User: The target is a glutaredoxin domain-containing protein from Pentapetalae.

Target sequence: MDLITSMVAERPVVIFSKSTCCLSHSMTTLIRSFGANPTIYELDEMTNGQPIESALLQMGCQPSVPAVFIGQKFIGGSKRVMSLHLRNELVPLLINARAIWI

Starting antibody Fv, numbered sequentially along each chain: VH: EVKLQQSGAELVKPGASVKLSCTASGFSLTGILTHWVKQRPGQGLEWIGRILVATGYLKYDPKFQGKATITVDMYSNIAYLRLTSLTSEDTAVYYCGRSDKRDDSSLWGAGTTVTVSS VL: DIELTQSPSSVPVTLGESVSISCRSSTSLLNEFGNTFLYWFLQRPGQSPQLLIYYVSNRASGVSDRFSGSGSGTDFTLRISRVEAGDFGVYYCLQALNDLLTFGSGTKLEIK

Modelled complex:
Amino acid sequence: MDLITSMVAERPVVIFSKSTCCLSHSMTTLIRSFGANPTIYELDEMTNGQPIESALLQMGCQPSVPAVFIGQKFIGGSKRVMSLHLRNELVPLLINARAIWI
Amino acid sequence: EVKLQQSGAELVKPGASVKLSCTASGFSLTGILTHWVKQRPGQGLEWIGRILVATGYLKYDPKFQGKATITVDMYSNIAYLRLTSLTSEDTAVYYCGRSDKRDDSSLWGAGTTVTVSS
Amino acid sequence: DIELTQSPSSVPVTLGESVSISCRSSTSLLNEFGNTFLYWFLQRPGQSPQLLIYYVSNRASGVSDRFSGSGSGTDFTLRISRVEAGDFGVYYCLQALNDLLTFGSGTKLEIK
Repeated sequence: MDLITSMVAERPVVIFSKSTCCLSHSMTTLIRSFGANPTIYELDEMTNGQPIESALLQMGCQPSVPAVFIGQKFIGGSKRVMSLHLRNELVPLLINARAIWI
Repeated sequence: EVKLQQSGAELVKPGASVKLSCTASGFSLTGILTHWVKQRPGQGLEWIGRILVATGYLKYDPKFQGKATITVDMYSNIAYLRLTSLTSEDTAVYYCGRSDKRDDSSLWGAGTTVTVSS
Repeated sequence: DIELTQSPSSVPVTLGESVSISCRSSTSLLNEFGNTFLYWFLQRPGQSPQLLIYYVSNRASGVSDRFSGSGSGTDFTLRISRVEAGDFGVYYCLQALNDLLTFGSGTKLEIK
């Protein structure tokens, strides 16, 4: 948990991803379409990717990626983010976290 | 240079509709939040709503639900405000504005005066 | 519905004086991320609004350091040091909590 906390600190949007995961890249594209600039961690390209992936699974993110953090809070995977988007709740969430301007 | 150019003054009858335009130059409306604000003569500012057209996000203040419709034409780079069933309460100056970037000043149009008169 | 009440509604000021303008919210403006979206705008006579302060205390680009914002929760203040001719007009606070934006009632700064 301390590792995830440090990786999301002072970053309005963080997406944990894998370079081989199409759904993670689709989620990155979606977040960028709102004008946000997410920090992307490609776990399969990181030497410490496995401990990070284990921490995400322990938080209840299944599958482990994509895992989206907004305002340093775990939001969820693609299903939760898409649900927020379809309910018009994703833009205000990004604004409230200072990820995009009002 | 970036700017928002608003359409000219409108004199309209009660019960009619009007469509105001706000043309962006020097930047695209597609990926930014665009706001509309109302100011009645001698009164303060009232937020009508905002749109982020790239994502389909659109939000109105409840007072303007059914009165106002905000759209953006991405090809012409024009934001629109449509007002329906006009009454004397709709007589006001209407401003368009874009959301601030983290390091920029706010950008507003000069306003469009709508006068509803019988 | 969040209401923003500004006081005073108008204040006559002599050039070179300092003045404080209050904005009070009917409910706390602190959001779930620990951010407060309280803004200050100036509307000079015949002009569109101009952003002065964002996030309670941050000056917008090009805004003089004579302007400072402060406050938290429900109570916010805009302080203007050494008032200049260009500072006269109506000041509005604005809040953006809960995906709805509300302007304050306005404070008119005028020459004494």

All structures and binding outcomes here are computed, and none has been checked by experiment.

VH G31 only grazes target F34 and G35, while VH S99 hydrogen-bonds to the backbone of target I102. Would VH G31R/S99F be expected to raise or lower binding?

Advisor: Raise it, most likely, so this variant becomes the best design so far. VH R31 packs against target S33, and VH F99 against target W101 and I102. VH L33 also gains target V91, while VH Y57 loses target P92. Covering more nonpolar surface plausibly outweighs the lost hydrogen bond, though neither substitution can be credited alone.

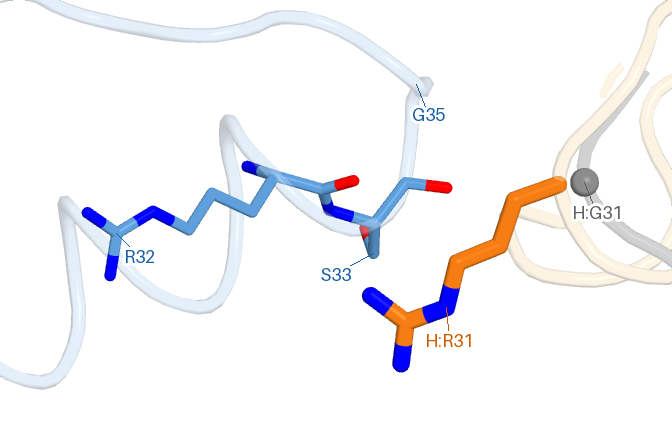
VH G31R near target R32, S33 and G35, with the old side chain gray, the new one orange and target residues blue. These views use one predicted model apiece and draw its polar contacts as dashes; only those that persist from model to model count as bonds in the text.

User: VH R31 now touches target S33, and VL F37 lies against target I95, N96 and R98. What is the impact of VH R31K/VL F37Y?

Advisor: Predicted binding strength is essentially unaffected, and neither substitution is kept. VH K31 still reaches S33. VL Y37 preserves the ring's packing and adds hydrogen bonds to the backbone of all three target residues. These may merely repay the cost of stripping water from the polar groups.

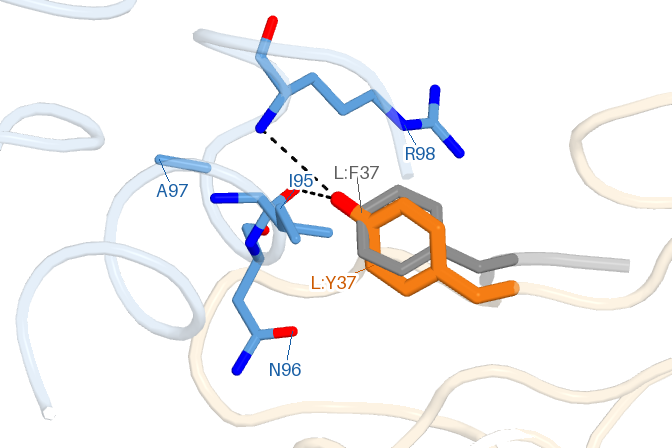
VL F37Y beside target I95, N96, A97 and R98.

User: VL F33 covers target G71, K73, L93, N96 and A97, and VL L101 brushes target I102. With VL F33L/L101Y, would binding suffer?

Advisor: Yes, predicted binding would suffer, so the variant is dropped. VL Y101 packs on I102, but VL L33 misses L93, and VL E32 loses its backbone hydrogen bond to K73. Leucine may fill this broad patch less well than a flat ring, although the tyrosine could also be responsible.

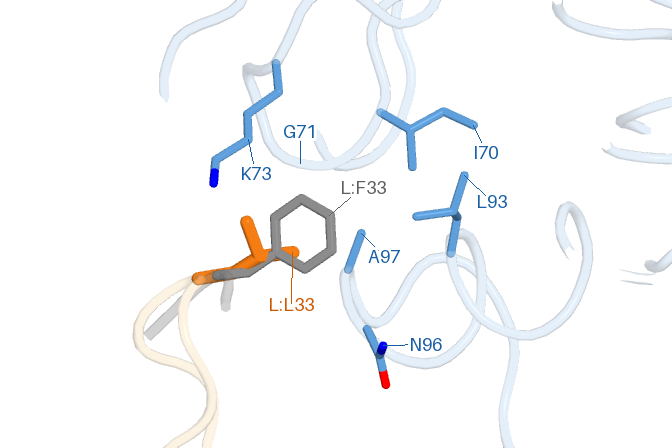
VL F33L among target I70, G71, K73, L93, N96 and A97.

User: VH H35 hydrogen-bonds to the backbone of target I102, and VH Y57 rests on target V91. Which way would VH H35Y/Y57L move binding?

Advisor: Sharply down, by prediction, and the pair is discarded. The model cannot place the antibody reliably, so there are no new contacts to read. Tyrosine may be too large for the histidine's place, or leucine may substitute poorly for the ring at VH 57.

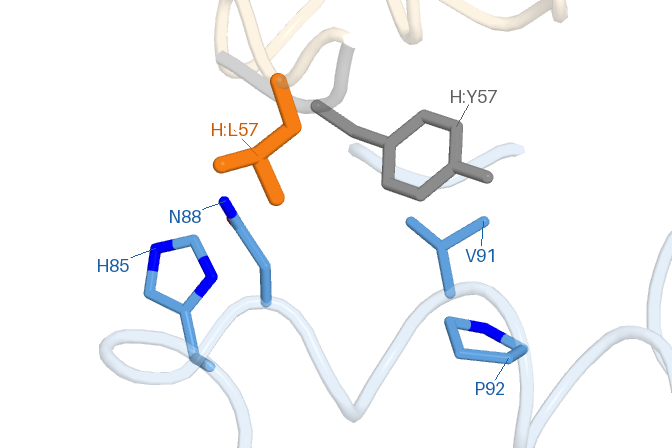
VH Y57L overlaid on the earlier design's pose, near target H85, N88, V91 and P92.

User: VH F99 packs against target W101 and I102, whereas VH R102 has no consistent target contact. How does VH F99V/R102Y affect binding strength?

Advisor: It stays about level in the prediction, and the best design so far stands. VH V99 keeps both contacts, and VH Y102 only skims target G35. An aromatic ring therefore seems dispensable at VH 99.

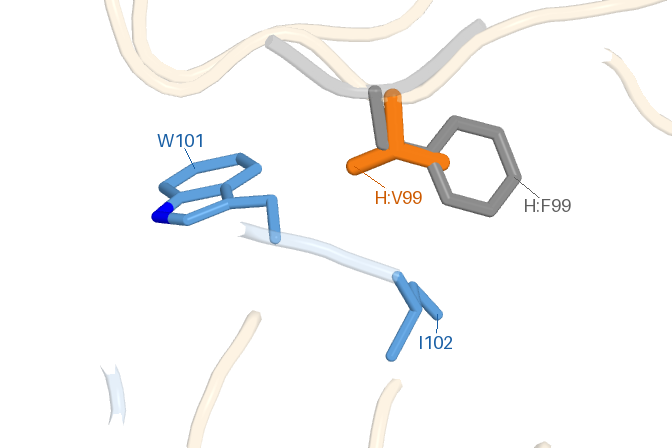
VH F99V next to target W101 and I102.

User: Take VH H35, bonded to the target's I102 backbone, and VL F37, against target I95, N96 and R98. Would VH H35I/VL F37Y hurt binding?

Advisor: Yes, predicted binding falls steeply, and the variant is set aside. No dependable pose emerges. Since VL F37Y was tolerated earlier, suspicion falls on VH H35I, whose side chain cannot hydrogen-bond. Tyrosine also fared badly there, suggesting that histidine's size and polarity both matter.

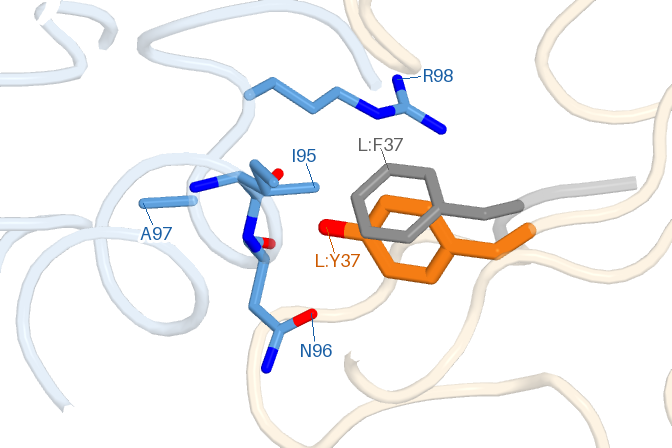
VL F37Y overlaid on the earlier design's pose, beside target I95, N96, A97 and R98.

User: VH L52 packs against target F34. Should VH L52I raise or lower binding?

Advisor: Neither; it would likely leave binding unchanged, so leucine stays. VH I52 touches target V91 instead, and VH A54 picks up F34, while VH R31 and T55 lose target S33. A similarly sized hydrophobic residue apparently just redistributes the packing.

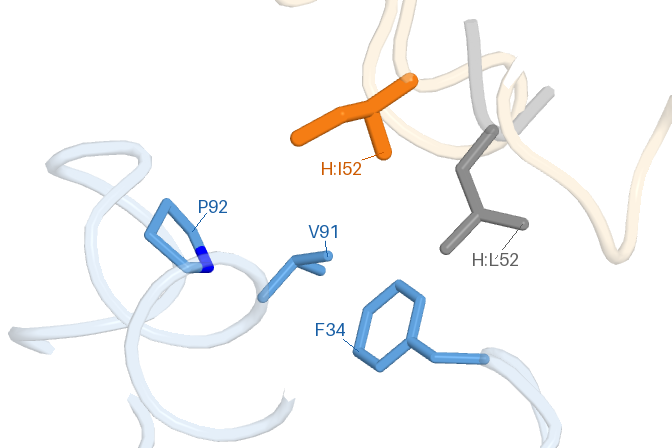
VH L52I near target F34, V91 and P92.

User: With VH L52 on target F34 and VL Y55 on target R98, what does VH L52K/VL Y55R do?

Advisor: Predicted binding strength decreases greatly, with no trustworthy pose, and neither substitution is retained. The lysine would bring a charge to a hydrophobic patch, and the arginine would face the positively charged R98. Either could explain the result.

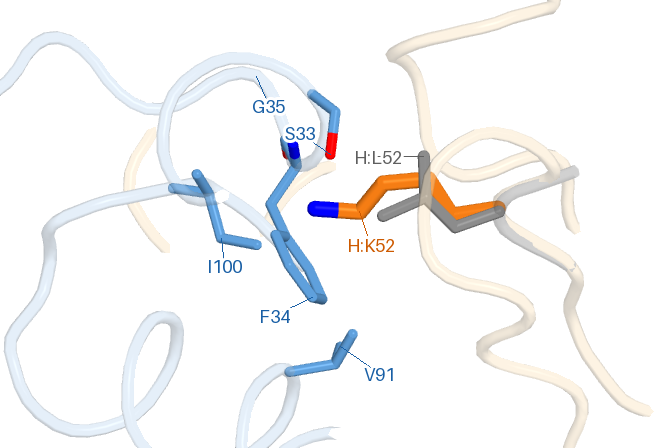
VH L52K overlaid on the earlier design's pose, near target S33, F34, G35, V91 and I100.

User: VL F37 contacts target I95, N96 and R98, and the framework residue VL Y54 contacts target W101. Would binding suffer with VL F37D/Y54I?

Advisor: No, it is predicted to improve, making this the best design so far. VL D37 only grazes N96, and VL I54 keeps the W101 contact. VL E32 gains a hydrogen bond to N96, and VL F33 extends to target I70. The loop may settle better without the bulky ring, and a negative charge may suit nearby R98, but the two substitutions' contributions cannot be separated.

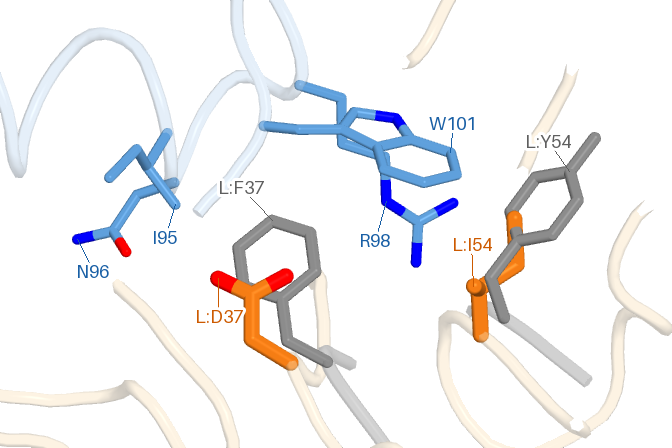
VL F37D/Y54I with target I95, N96, R98 and W101.

User: VH L52 touches target F34, and VL F33 now spans target I70, G71, K73, L93, N96 and A97. Is VH L52V/VL F33N expected to raise or lower binding?

Advisor: Lower it considerably, most likely, so it goes no further. VH V52 keeps F34 and adds target V91. VL N33 hydrogen-bonds to the G71 backbone but gives up I70, K73 and L93. Losing that packing is the likelier cause, consistent with the earlier leucine variant, though valine may contribute.

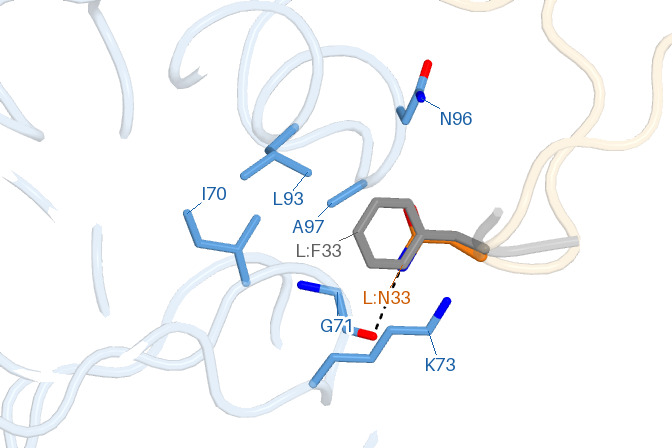
VL F33N among target I70, G71, K73, L93, N96 and A97.

User: VH D104 lies against target W101. VL N35 hydrogen-bonds to the backbone of target N96 and packs on target R98. What is the effect of VH D104F/VL N35S?

Advisor: Computed binding strength hardly moves, and the pair is not adopted. VH F104 still packs on W101, while VL S35 trades the asparagine's contacts for a hydrogen bond to R98. Both positions may be permissive, or their effects may cancel.

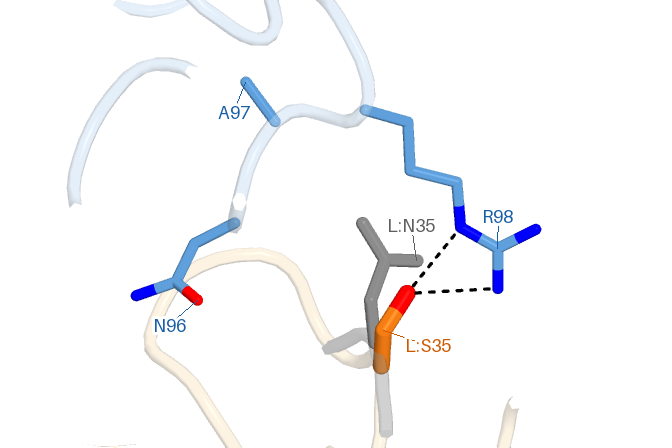
VL N35S beside target N96, A97 and R98.

User: VH L52 sits on target F34, and VL E32 hydrogen-bonds to target N96 and, through a backbone bond, to K73. Would VH L52W/VL E32H cost binding?

Advisor: Yes, the predicted loss is large, and the variant is rejected. VH W52 reaches target F34, V91 and I100, but VL H32 makes neither hydrogen bond. VH H35 also stops packing on target I102, and VH R31 and A54 leave target S33. The tryptophan may wedge its neighbors away, though the missing bonds could matter as much.

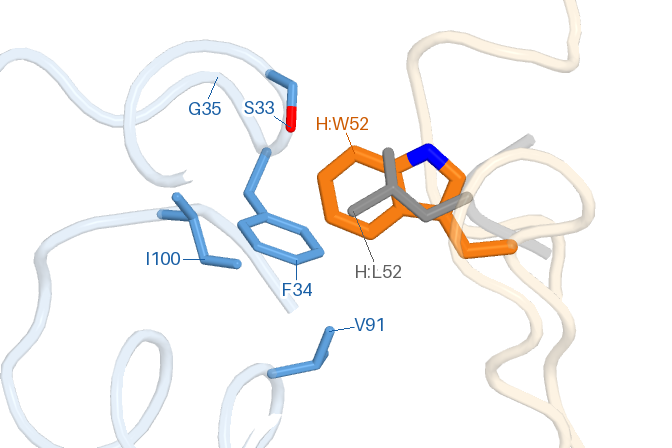
VH L52W with target S33, F34, G35, V91 and I100.

User: VH R50 lightly touches target V91, I95 and I102, and VH F99 packs on target W101 and I102. Would VH R50V/F99Q push binding up or down?

Advisor: Neither, most likely, so the best design so far is unchanged. VH V50 makes no steady contact. VH Q99 keeps the packing and hydrogen-bonds to the I102 backbone, while VH H35 loses its own bond there. Glutamine may be taking over that role.

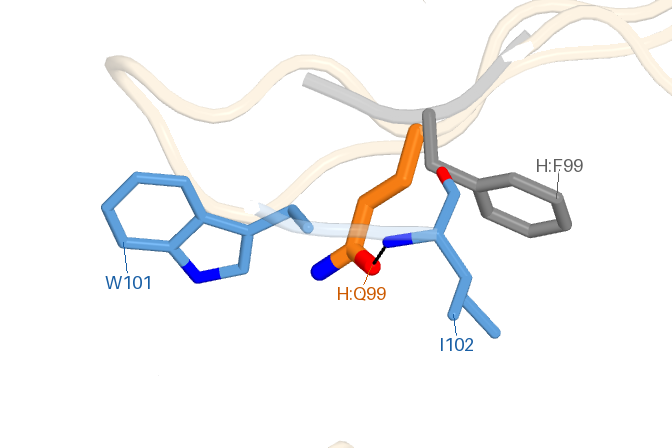
VH F99Q next to target W101 and I102.

User: VL A96 packs against target I102. What impact does VL A96S have?

Advisor: Predicted binding strength increases, and this becomes the best design so far. VL S96 only brushes target I95 and I102, so its own contacts do not explain the gain. Elsewhere, target R98 gains a salt bridge with VL D37 and a backbone hydrogen bond with VL T36. These may help, but both also appeared in variants that did not improve.

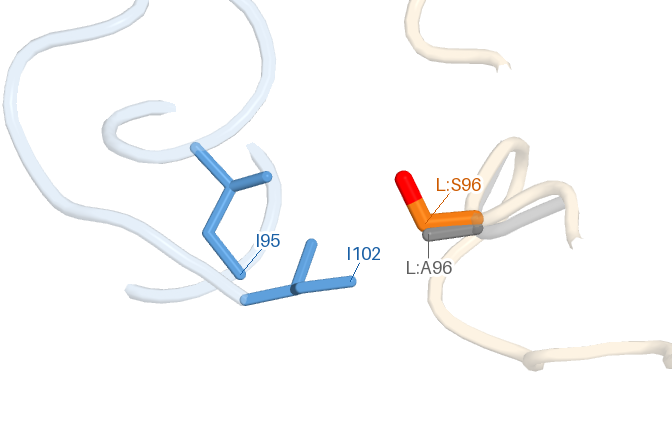
VL A96S near target I95 and I102.

User: VH D100 makes only glancing contact with target W101. Would binding suffer under VH D100S?

Advisor: No, it is predicted to hold steady, and aspartate stays. VH S100 is just as peripheral, which suggests the charge contributes little. VH A54 loses target S33 and VL L51 loses W101 without evident cost.

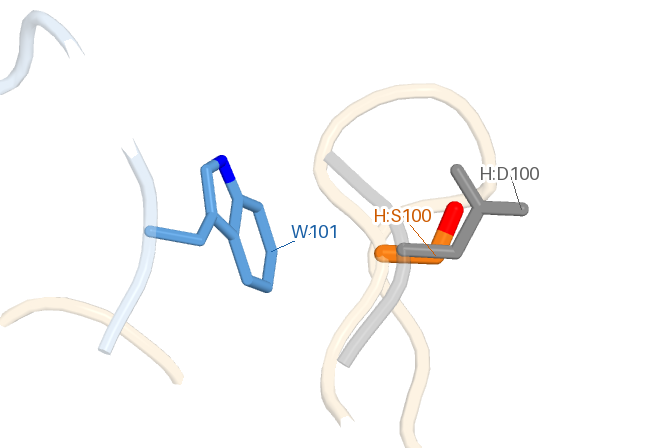
VH D100S near target W101.

User: VH D104 packs on the target W101 that VH D100 grazes. Would VH D100S/D104K raise or lower binding?

Advisor: Neither is expected, and the variant is not kept. VH S100 still grazes W101, and VH K104 packs on it. With aspartate, phenylalanine and lysine all making this contact, VH 104 seems to need no particular charge.

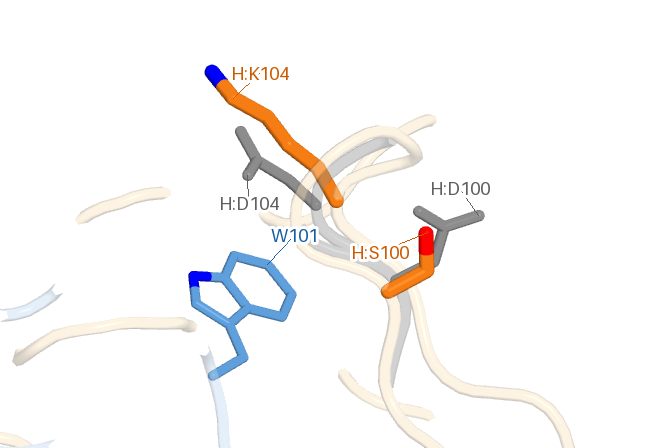
VH D100S/D104K near target W101.

User: VH Y57 rests against target N88 and V91. How does VH Y57V change binding strength?

Advisor: It decreases in the prediction, so tyrosine stays. VH V57 merely skims target F34, H85 and V91, and VH L33 loses V91 too. New hydrogen bonds between VL N98 and target N96 do not compensate. Valine is probably too short to replace the ring's packing.

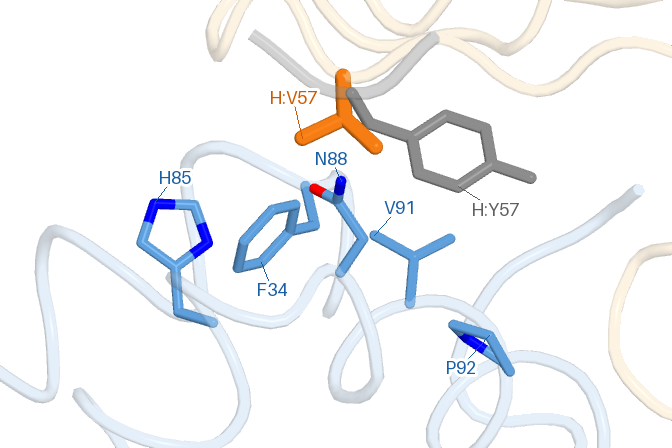
VH Y57V near target F34, H85, N88, V91 and P92.

User: Which design is best overall, and what does this target want from a binder?

Advisor: The best carries VH G31R/S99F and VL F37D/Y54I/A96S. Its modelled interface is confident, and its predicted binding is far better than the starting design's.

Final sequence: VH: EVKLQQSGAELVKPGASVKLSCTASGFSLTRILTHWVKQRPGQGLEWIGRILVATGYLKYDPKFQGKATITVDMYSNIAYLRLTSLTSEDTAVYYCGRFDKRDDSSLWGAGTTVTVSS VL: DIELTQSPSSVPVTLGESVSISCRSSTSLLNEFGNTDLYWFLQRPGQSPQLLIIYVSNRASGVSDRFSGSGSGTDFTLRISRVEAGDFGVYYCLQSLNDLLTFGSGTKLEIK

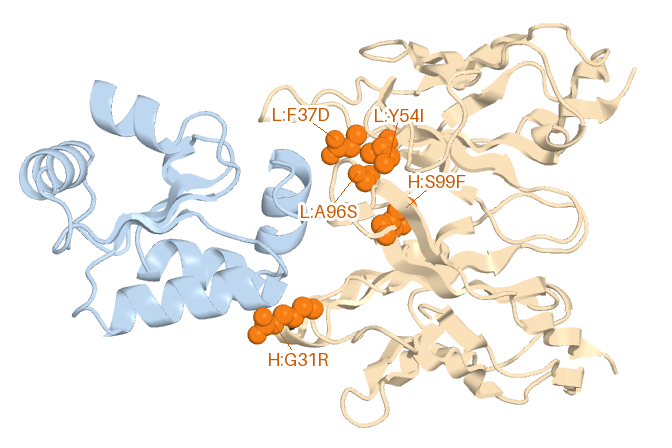
The final complex, with the target pale blue, the binder pale orange and side chains that differ from the start as orange spheres.

The predictions favor enclosing the target's C-terminal W101 and I102. That means histidine at VH 35 to bond with the I102 backbone, a packing side chain at VH 99 (phenylalanine, valine or glutamine), isoleucine at VL 54 and serine at VL 96.

Around target N96 and R98, they favor polar partners: VL N31, E32, T36 and D37. Beside these, VL F33 supplies a ring across the target's I70, L93 and A97. On target F34 and V91, they favor leucine or isoleucine at VH 52 and tyrosine at VH 57, with arginine or lysine at VH 31 reaching target S33. VH 100 and 104 look tolerant.

The predictions argue against shortening VH Y57. On the less certain evidence of paired substitutions, they also disfavor replacing VH H35, VL E32 or VL F33, putting charge or great bulk at VH 52, and placing a positive charge opposite target R98.